The target here was a PTS-regulatory domain protein from an unclassified Geomicrobium, and the sequence used may be just one domain of it. The binder was an antibody Fv, a heavy-chain and a light-chain variable domain, numbered straight along each chain rather than by an antibody scheme. Nothing was measured: the poses are computed, and the effect of every change was inferred from how a structure prediction model scored the interface.

Target: MSIQERLELLLNGDVISQKAASITSKAADRLPKNASTDHVTMLVTHLATALTRMERGEELDKPAPALVKEVEAMSIKPEIQNELVWIEEQVGSNLPEEERIFLKIHYATLFNQ
Starting binder: VH: EVQLEQSGAELMKPGASVKISCKATGYKSKYFYIEWIKQRPGHSLEWIGEINVKYGTAYYNEKVKGKVTFTADASSNTAYMQLSSLTSEDSAVYYCARLGNKEAYWGQGTTLTVSS VL: DIELTQSPATLSVTPGDSVSLSCRASQSVYFFLHWYQQKSHESPRLLIKYATTLVSGIPSRFSGSGSGTDFTLSINSVETEDFGVYFCQQNRDQPYTFGGGTKLDIK

Here is the predicted structure of the unmutated complex.
């Protein structure tokens, strides 16, 4: 199942919003072509659901304190920061820190491959 | 069940401003965007932009920059589009629409005529 | 901006004929392509969402196919109530855009 087909399924099931689907579809096109399919799938699914939570005002999952410390200790590559800035431009607002932490982990996993 | 009701037709002079309303009824409480679409006689449909009714976040087609302002009243589920400095090129039917995941709902259209 | 090019501009048919209407995007919109029907003096009516999904209440003689840049709306056995203008619309990238339309005339 392609990434775009996965987004379509999530959208038709009302798991994600139309706006989240379109932003995530564009974000997927920006990823390295040689990225692991499993890592791309996990990132895309998390991003689409995160954007939907923001749009719908849904409760955010709080990352464990150990995960927060791990992300804070990371030397975040410029490529990852560029993607987060781009996402914020698409959304028209800053990402909540809870969502940024999870997204940094997903992007770090994907780009370190 | 879900309905979008737009304000009535407007006859305006060049240089004036007008505010068109779009009231949504008959739906459950989910956050949503209202799309605004322009159709001039003999032309295709043109997307003007959208506004999130609950948060007031708006996105505009670059081509209407400085012409159009969106606002919303979340308590009444009503979106508004204001057009300023009207010219004859603003004469059109204006639609509001909700283009959600499952179904599309369109208002009945508001005819704006700008003449001297 | 993503340009949607519809062809043909006009199609004249006899009721009972089957037709195909084309919409081509200047860059990929994946599945973010929708088909509308608009009759004279009416609001657009959504027929097909996300390229292939028939909207509830739309007759099964309508179907959509394609993905990426090349999309088709098909009408099997056109009926007299099907005349009007058909538009494709994409909502993958803002600004969202519409095609120029295909006018379906019944002979």
């Amino acid at each position: 199942m392609s990434i775009q087909e996965r987004l379509e399924l999530l959208l038709n099931g009302d798991v994600i919003s139309q706006k989240a689907a379109s932003i995530t579809s564009k974000a997927a096109d920006r990823l390295p072509k040689n990225a692991s399919t499993d890592h791309v799938t996990m990132l895309v699914t998390h991003l689409a659901t995160a954007l939907t939570r923001m749009e719908r005002g849904e409760e955010l999952d709080k990352p464990a304190p150990a995960l927060v410390k791990e992300v804070e200790a990371m030397s975040i590559k410029p490529e990852i920061q560029n993607e987060l800035v781009w996402i914020e431009e698409q959304v028209g607002s800053n990402l909540p820190e809870e969502e940024r932490i999870f997204l940094k982990i997903h992007y770090a996993t994907l780009f370190n491959q | 069940e879900v309905q979008l009701e737009q304000s009535g037709a407007e006859l305006m002079k060049p240089g004036a401003s007008v505010k068109i309303s779009c009231k949504a009824t008959g739906y459950k409480s989910k956050y949503f965007y209202i799309e605004w679409i322009k159709q001039r006689p003999g032309h295709s449909l043109e997307w003007i932009g959208e506004i999130n009714v609950k948060y007031g976040t708006a996105y505009y087609n670059e081509k209407v920059k400085g012409k159009v302002t969106f606002t919303a009243d979340a308590s009444s589920n009503t979106a508004y589009m204001q057009l300023s400095s009207l010219t004859s090129e603003d004469s059109a039917v204006y639609y509001c629409a909700r283009l959600g995941n499952k179904e599309a709902y369109w208002g009945q259209g508001t005819t704006l005529t700008v003449s001297s | 901006d993503i340009e949607l090019t519809q062809s043909p501009a006009t199609l004249s048919v006899t009721p009972g004929d089957s037709v195909s209407l084309s919409c081509r995007a200047s860059q990929s919109v994946y599945f973010f392509l929708h088909w509308y029907q608009q009759k004279s003096h009416e609001s657009p009516r959504l027929l097909i969402k996300y390229a292939t999904t028939l909207v509830s209440g739309i007759p099964s003689r309508f179907s959509g196919s394609g993905s990426g840049t090349d999309f088709t709306l098909s009408i099997n056995s056109v009926e007299t109530e099907d005349f009007g203008v058909y538009f494709c619309q994409q909502n993958r990238d803002q600004p969202y855009t519409f095609g120029g339309g295909t006018k379906l005339d019944i002979k």

In the starting model, the heavy chain covered one side of the site. Tyr31 (CDR-H1) lay against the target's Glu55 and Arg56, while Glu50 (CDR-H2) formed a salt bridge with the target's Lys19, which Tyr33 and Tyr59 also touched. In CDR-H3, Asn101 hydrogen-bonded to the target's Asp14 and to the backbone of Leu11, Ile16 and Gln18. The light chain took the other side. Phe31 (CDR-L1) sat on the target's Leu7, Glu8 and Leu11, and Phe32 on Ala21, Ser22 and Ser25. Tyr30 and Arg92 both reached the target's Asp29, and Asp93 (CDR-L3) paired with its Lys26.

The first mutant carried heavy-chain Asn52→Glu, light-chain Phe31→Ser and light-chain Asn91→Asp. It was predicted to bind the target far more loosely, so the start remained the current lead. Asn52 had no steady contact, but Phe31 had covered the target's Leu7, Glu8 and Leu11, and Asn91 had touched Gln18, partly through its backbone. The model could no longer place the complex with confidence. Small, polar Ser probably covers that greasy patch poorly, though three changes came together.

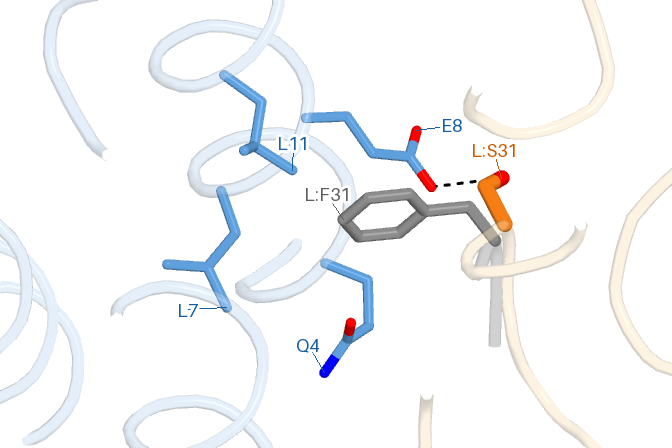
Light-chain Phe31→Ser, old side chain gray and new one orange, with the target's Gln4, Leu7, Glu8 and Leu11 in blue. Only one of the repeated predictions is pictured each time, with dashes for its possible hydrogen bonds; the text counts only contacts that most of the models share.

Next was light-chain Gln94→Asp in CDR-L3. With this change, the complex was predicted to form about as readily, and the lead stayed put. Gln94 had only grazed the target's Lys19; Asp94 grazed Lys19 and Lys26, while neighboring Asn91 lost its backbone hydrogen bond to Gln18. An acid near two lysines is reasonable chemistry, and that may have offset the lost bond.

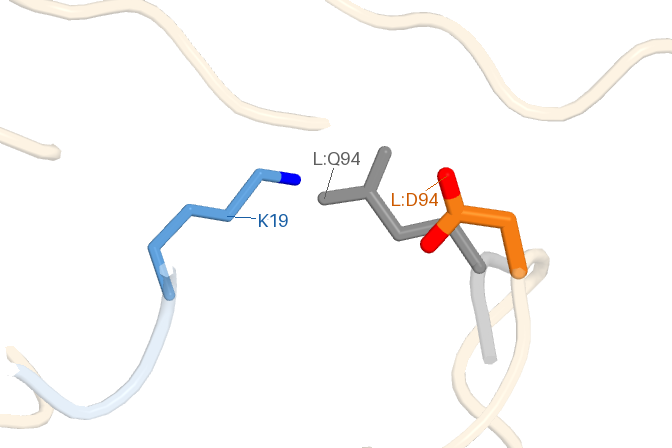
Light-chain Gln94→Asp beside the target's Lys19.

One position along, the mutant was light-chain Asp93→Gln. In its presence, predicted binding appeared greatly diminished, and the change was dropped. Asp93 had held a salt bridge with the target's Lys26, and the model found no reliable placement for the Gln version. Since this was the only change, the likely reason is simple: Gln is polar but has no charge to offer a lysine.

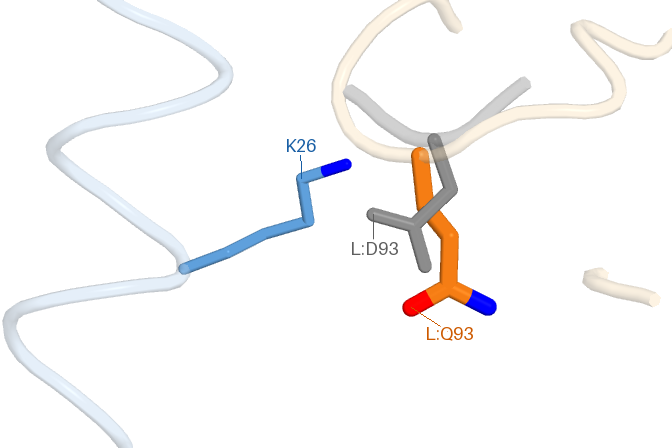
Light-chain Asp93→Gln and the target's Lys26.

Then light-chain Phe31→Gly was tried by itself. Predicted binding deteriorated badly versus the current lead, which was kept. The aromatic ring on the target's Leu7, Glu8 and Leu11 was gone, and with it any trustworthy pose. Gly has no side chain to cover those leucines, which probably explains the drop.

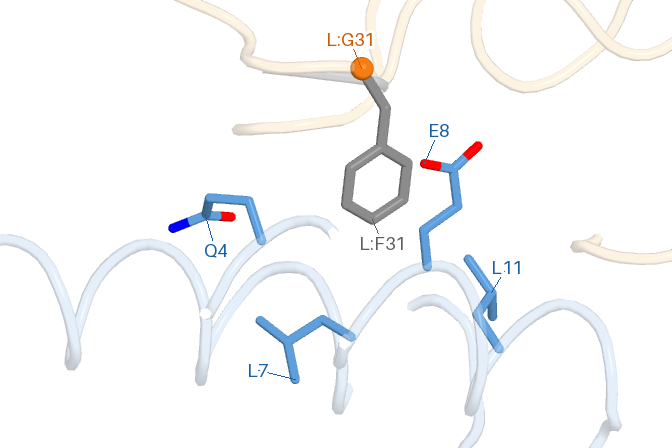
Light-chain Phe31→Gly, laid onto the earlier design's pose, near the target's Gln4, Leu7, Glu8 and Leu11.

Another triple mutant combined heavy-chain Thr57→Ser, light-chain Phe31→Ser and light-chain Asn91→Asp. It was predicted to stick to the target far worse than the current lead, so nothing was carried forward. Thr57 (CDR-H2) had made no steady contact. The other two positions had supplied the leucine-patch packing and the Gln18 contacts, and the model again lost confidence in the pose. Losing the Phe31 ring is a plausible cause, but this set doesn't isolate it.

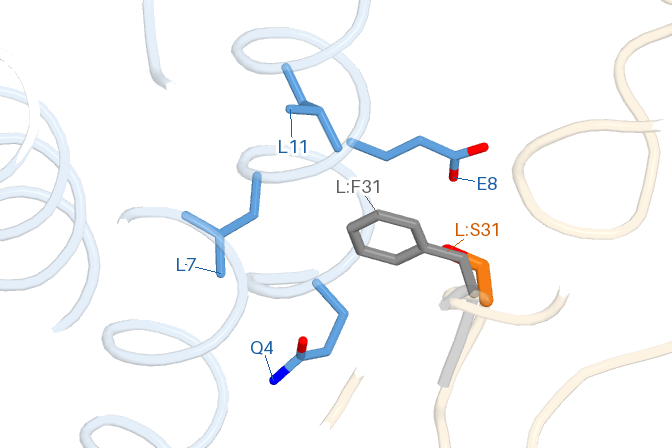
Light-chain Phe31→Ser, laid onto the earlier design's pose, with the target's Gln4, Leu7, Glu8 and Leu11.

The following mutant joined heavy-chain Lys102→Arg, light-chain Tyr30→His and light-chain Phe31→Val. One would expect it to bind the target much more weakly than the current lead, which therefore stood. Lys102 (CDR-H3) had rested on the target's Asp14, and Tyr30 had touched Gln4 and hydrogen-bonded to Asp29. No dependable pose came back. Val is greasy but smaller than Phe, so it may cover less of the leucine patch; the three effects can't be separated.

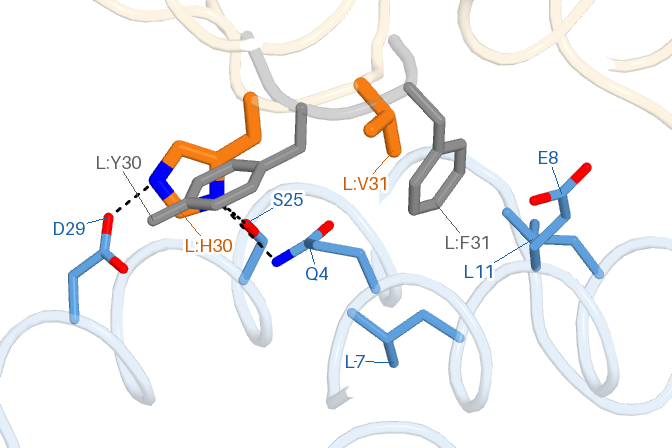
Light-chain Tyr30→His and Phe31→Val among the target's Gln4, Leu7, Glu8, Leu11, Ser25 and Asp29.

Light-chain Phe31→Lys was a single change. It was predicted to leave the binder holding the target far more loosely, and the lead was unchanged. The target's Glu8 might seem to invite a lysine, yet the model couldn't settle the complex. A charged chain is probably a poor replacement for a ring lying against Leu7 and Leu11.

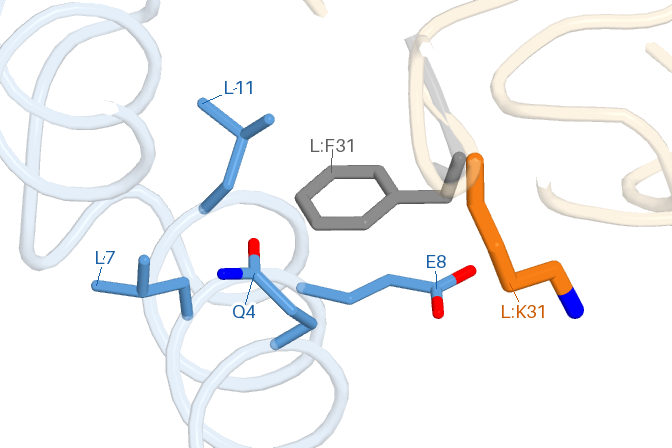
Light-chain Phe31→Lys, laid onto the earlier design's pose, with the target's Gln4, Leu7, Glu8 and Leu11.

The next mutant brought heavy-chain Tyr55→Pro, light-chain Phe31→Tyr and light-chain Arg92→Tyr. With all three, the complex was predicted to form far less readily, so none was kept. Tyr55 (CDR-H2) had only brushed the target's Met54, Glu55 and Gly57. Arg92 had done much more, with a salt bridge to Asp29 and hydrogen bonds to Ser25. The pose became unreliable, and the contacts don't show which change was responsible.

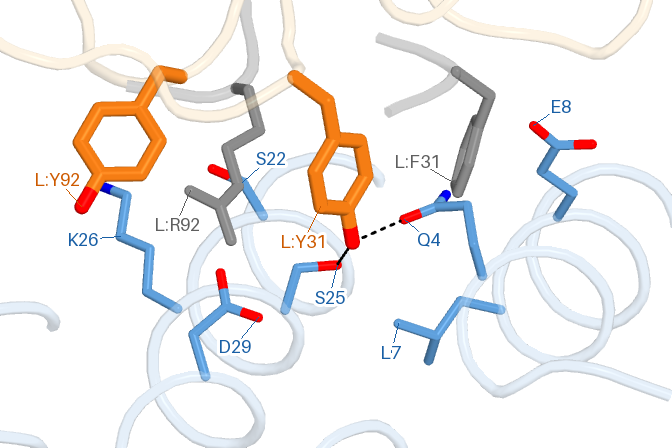
Light-chain Phe31→Tyr and Arg92→Tyr near the target's Gln4, Leu7, Glu8, Ser22, Ser25, Lys26 and Asp29.

After that came heavy-chain Ser29→Tyr, light-chain Tyr30→Lys and light-chain Arg92→Tyr. In their presence, predicted binding appeared enhanced, and this mutant became the current lead. Ser29 (CDR-H1) had made no steady contact; Tyr29 hydrogen-bonded to the target's Asp14 and Arg56 and packed on Arg56. Lys30 formed a salt bridge with Asp29 and a hydrogen bond to Ser25, while Tyr92 packed on Lys26 and bonded to it through its backbone. Heavy-chain Tyr31 lost its Glu55 contact. Lys30 probably made up for the charge pairing lost with Arg92, but the credit belongs to the set.

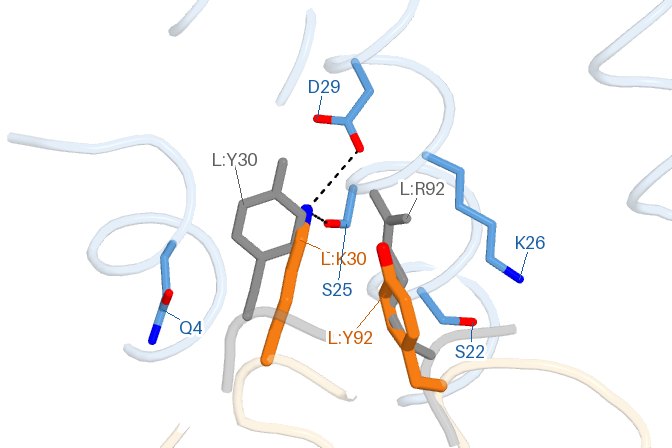
Light-chain Tyr30→Lys and Arg92→Tyr with the target's Gln4, Ser22, Ser25, Lys26 and Asp29.

On that background, heavy-chain Leu99→Phe was paired with light-chain Leu54→Arg. Predicted binding improved over the previous lead, and both changes were carried forward. Leu99 (CDR-H3) had no steady contact, whereas Phe99 and neighboring Gly100 each gave a backbone hydrogen bond to the target's Gln18. Light-chain Asn91 lost its own Gln18 contacts. Residue 54 (CDR-L2) had no steady contact before or after. Those new bonds don't involve the Phe ring, so the contacts don't explain why Phe itself would help.

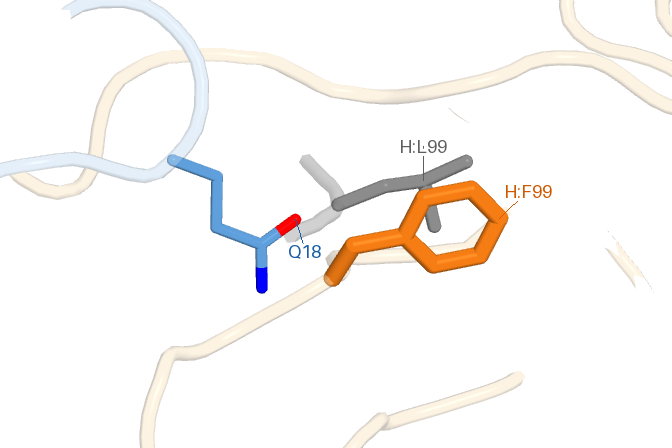
Heavy-chain Leu99→Phe near the target's Gln18.

A CDR-H3 triple followed: heavy-chain Phe99→Leu, Gly100→Asp and Asn101→Gln. This mutant was predicted to stick to the target far worse than the current lead, so the loop was left alone. Both backbone bonds to Gln18 vanished. Gln101 still packed on the target's Leu11 but lost the hydrogen bonds Asn101 had made to Asp14 and to the backbone of Leu11 and Ile16. Light-chain Asn91 regained Gln18, evidently too little to compensate. Gln is longer than Asn and may not fit the same spot, though the changes weren't tested separately.

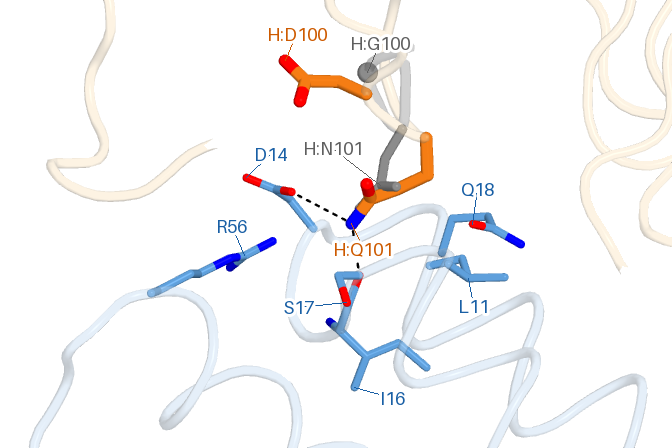
Heavy-chain Gly100→Asp and Asn101→Gln with the target's Leu11, Asp14, Ile16, Ser17, Gln18 and Arg56.

Heavy-chain Asn52→Arg in CDR-H2 was tested alone. One would expect this variant to bind the target more tightly than the previous lead, and it took over as the current lead. Asn52 had merely grazed the target's Glu55; Arg52 packed on it and hydrogen-bonded to the backbone of Met54 and Glu55. Elsewhere, heavy-chain Lys30 and light-chain Tyr96 gained hydrogen bonds to Arg56 and Lys19, while light-chain Phe31 let go of Leu7. A long, positive side chain beside a glutamate is a likely reason for the gain.

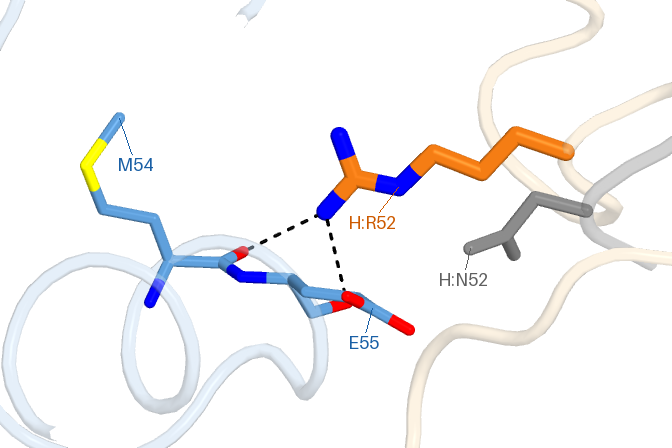
Heavy-chain Asn52→Arg with the target's Met54 and Glu55.

Light-chain Thr53→Ser, in CDR-L2, was another single change. The mutant was predicted to bind about as tightly as the current lead, which was retained. Both residues only skimmed the target's Asn12. They are small and carry a hydroxyl, so a flat result fits.

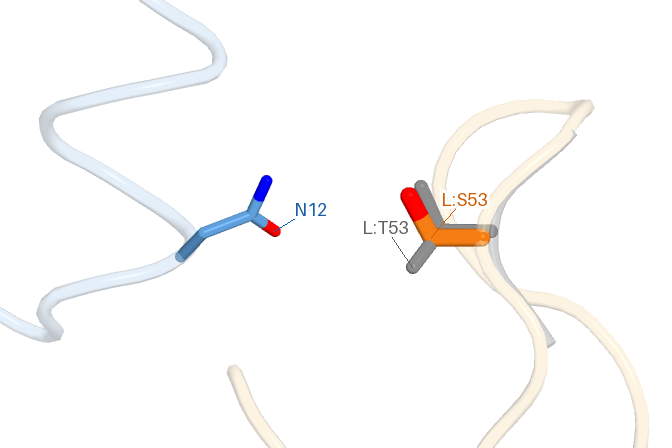
Light-chain Thr53→Ser near the target's Asn12.

Next came heavy-chain Tyr31→Thr, heavy-chain Phe99→Leu and light-chain Phe32→Asn. With these changes, the complex was predicted to form far less readily, and the lead held. Tyr31 had packed on the target's Arg56 and Gly57, Phe99 had lightly touched Gln18, and Phe32 had covered Ala21, Ser22 and Ser25. No convincing pose survived. Two aromatic contact surfaces were lost at once, which probably hurt, but their shares are unknown.

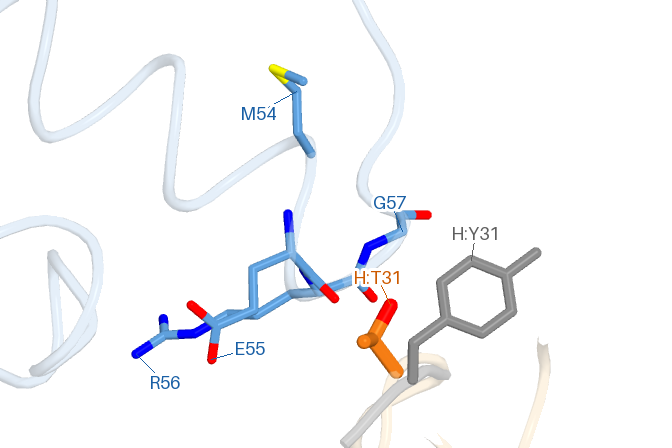
Heavy-chain Tyr31→Thr, laid onto the earlier design's pose, with the target's Met54, Glu55, Arg56 and Gly57.

Another pair was heavy-chain Arg98→Gly with light-chain Tyr50→Gln. In its presence, predicted binding appeared essentially unaffected, and neither change was adopted. Arg98 had no steady contact, and neither did Gly98. Gln50 (CDR-L2) stayed on the target's Leu11 but lost Tyr50's packing and hydrogen bond with Gln18. The Leu11 contact may be enough here, though two small effects could also have canceled.

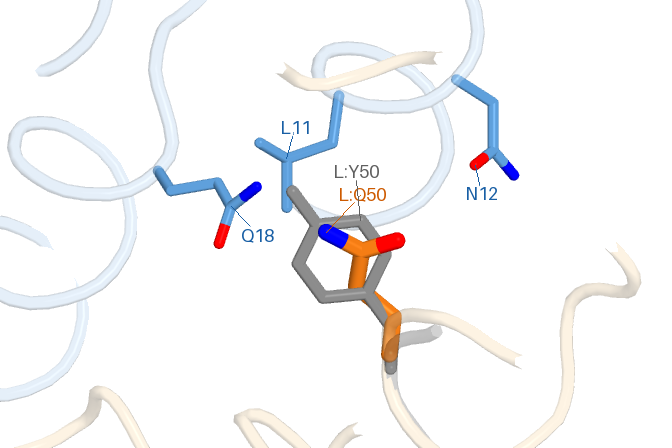
Light-chain Tyr50→Gln with the target's Leu11, Asn12 and Gln18.

Heavy-chain Arg52→Ala was then combined with light-chain Tyr50→Glu. Predicted binding deteriorated sharply versus the current lead, so both were discarded. Glu50 kept a hydrogen bond to the target's Gln18 and its packing on Leu11, but Ala52 lost everything Arg52 had made with Met54 and Glu55. Heavy-chain Lys28, Tyr29 and Lys30 also lost polar contacts, despite new ones from Tyr31 and Tyr33. Short, uncharged Ala is the likelier culprit, though Glu50 isn't cleared.

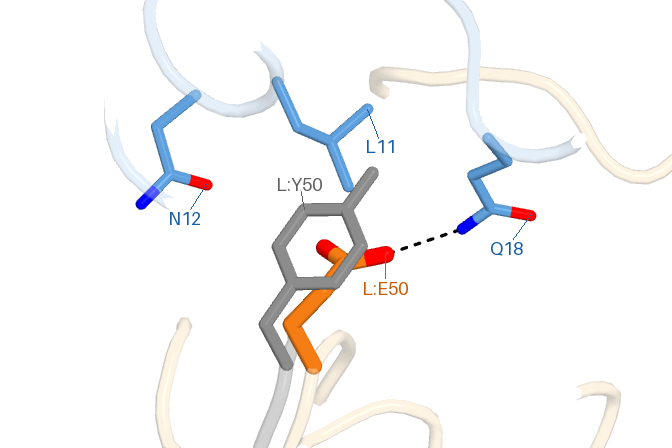
Light-chain Tyr50→Glu with the target's Leu11, Asn12 and Gln18.

Then heavy-chain Tyr29→Leu and Tyr31→Lys were joined by light-chain Tyr50→Ser. This mutant was predicted to stick to the target worse than the current lead, which stayed in place. Leu29 lost the contacts with Asp14 and Arg56, Lys31 only brushed Glu55 and Arg56, and Ser50 barely reached Glu8, Leu11 and Gln18. Leu can't hydrogen-bond through its side chain, and a lysine near Arg56 puts like charges together; either may have contributed.

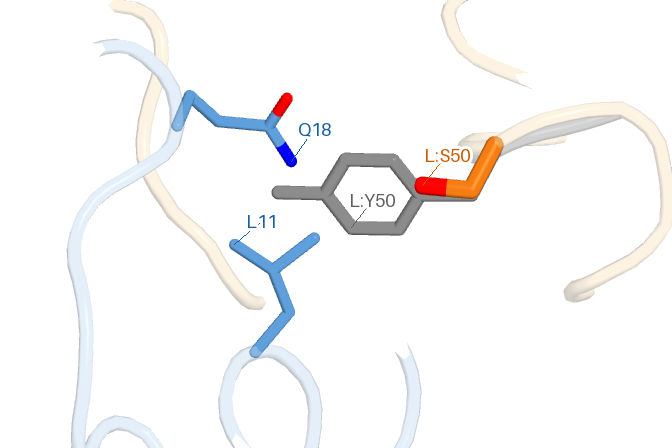
Light-chain Tyr50→Ser with the target's Leu11 and Gln18.

The overall best was therefore the heavy-chain Asn52→Arg mutant, which also carried heavy-chain Ser29→Tyr and Leu99→Phe and light-chain Tyr30→Lys, Leu54→Arg and Arg92→Tyr. Its predicted binding was far better than the start's.

Final binder: VH: EVQLEQSGAELMKPGASVKISCKATGYKYKYFYIEWIKQRPGHSLEWIGEIRVKYGTAYYNEKVKGKVTFTADASSNTAYMQLSSLTSEDSAVYYCARFGNKEAYWGQGTTLTVSS VL: DIELTQSPATLSVTPGDSVSLSCRASQSVKFFLHWYQQKSHESPRLLIKYATTRVSGIPSRFSGSGSGTDFTLSINSVETEDFGVYFCQQNYDQPYTFGGGTKLDIK

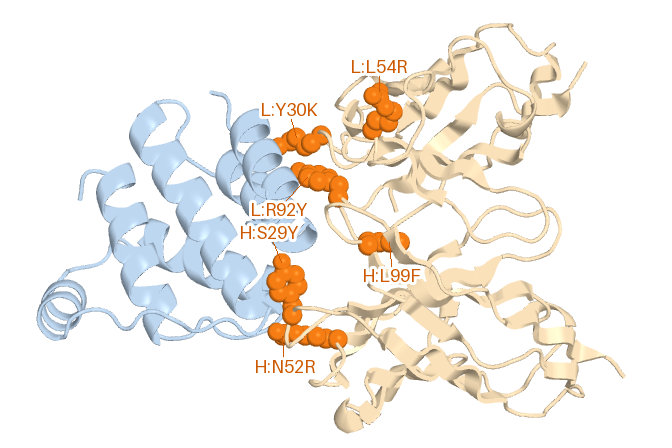
The whole final complex, target pale blue and binder pale orange, with side chains that differ from the start as orange spheres.

For this target, the predictions favor an aromatic light-chain residue 31 over the target's Leu11 and Glu8. Phe was the best seen: Gly and Lys failed alone, while Ser, Val and Tyr failed only in company. They also favor an acid at light-chain 93 for Lys26, and a long, positive side chain at heavy-chain 52 for the Met54–Glu55 stretch. Heavy-chain Glu50 paired with Lys19 throughout the leads but was never varied. Less certain, because changes came in groups, are Tyr at heavy-chain 29 and 31 around Arg56, Lys at light-chain 30 for Asp29, Tyr at light-chain 92, Phe at light-chain 32, and the CDR-H3 run Phe99-Gly100-Asn101 facing Asp14, Ile16 and Gln18. Light-chain 53 and 94 tolerated the single changes tried, and light-chain 50 seemed to accept Gln. What to avoid, on these predictions, is baring the leucine patch, neutralizing the acid that meets Lys26, or trimming the arginine beside Glu55.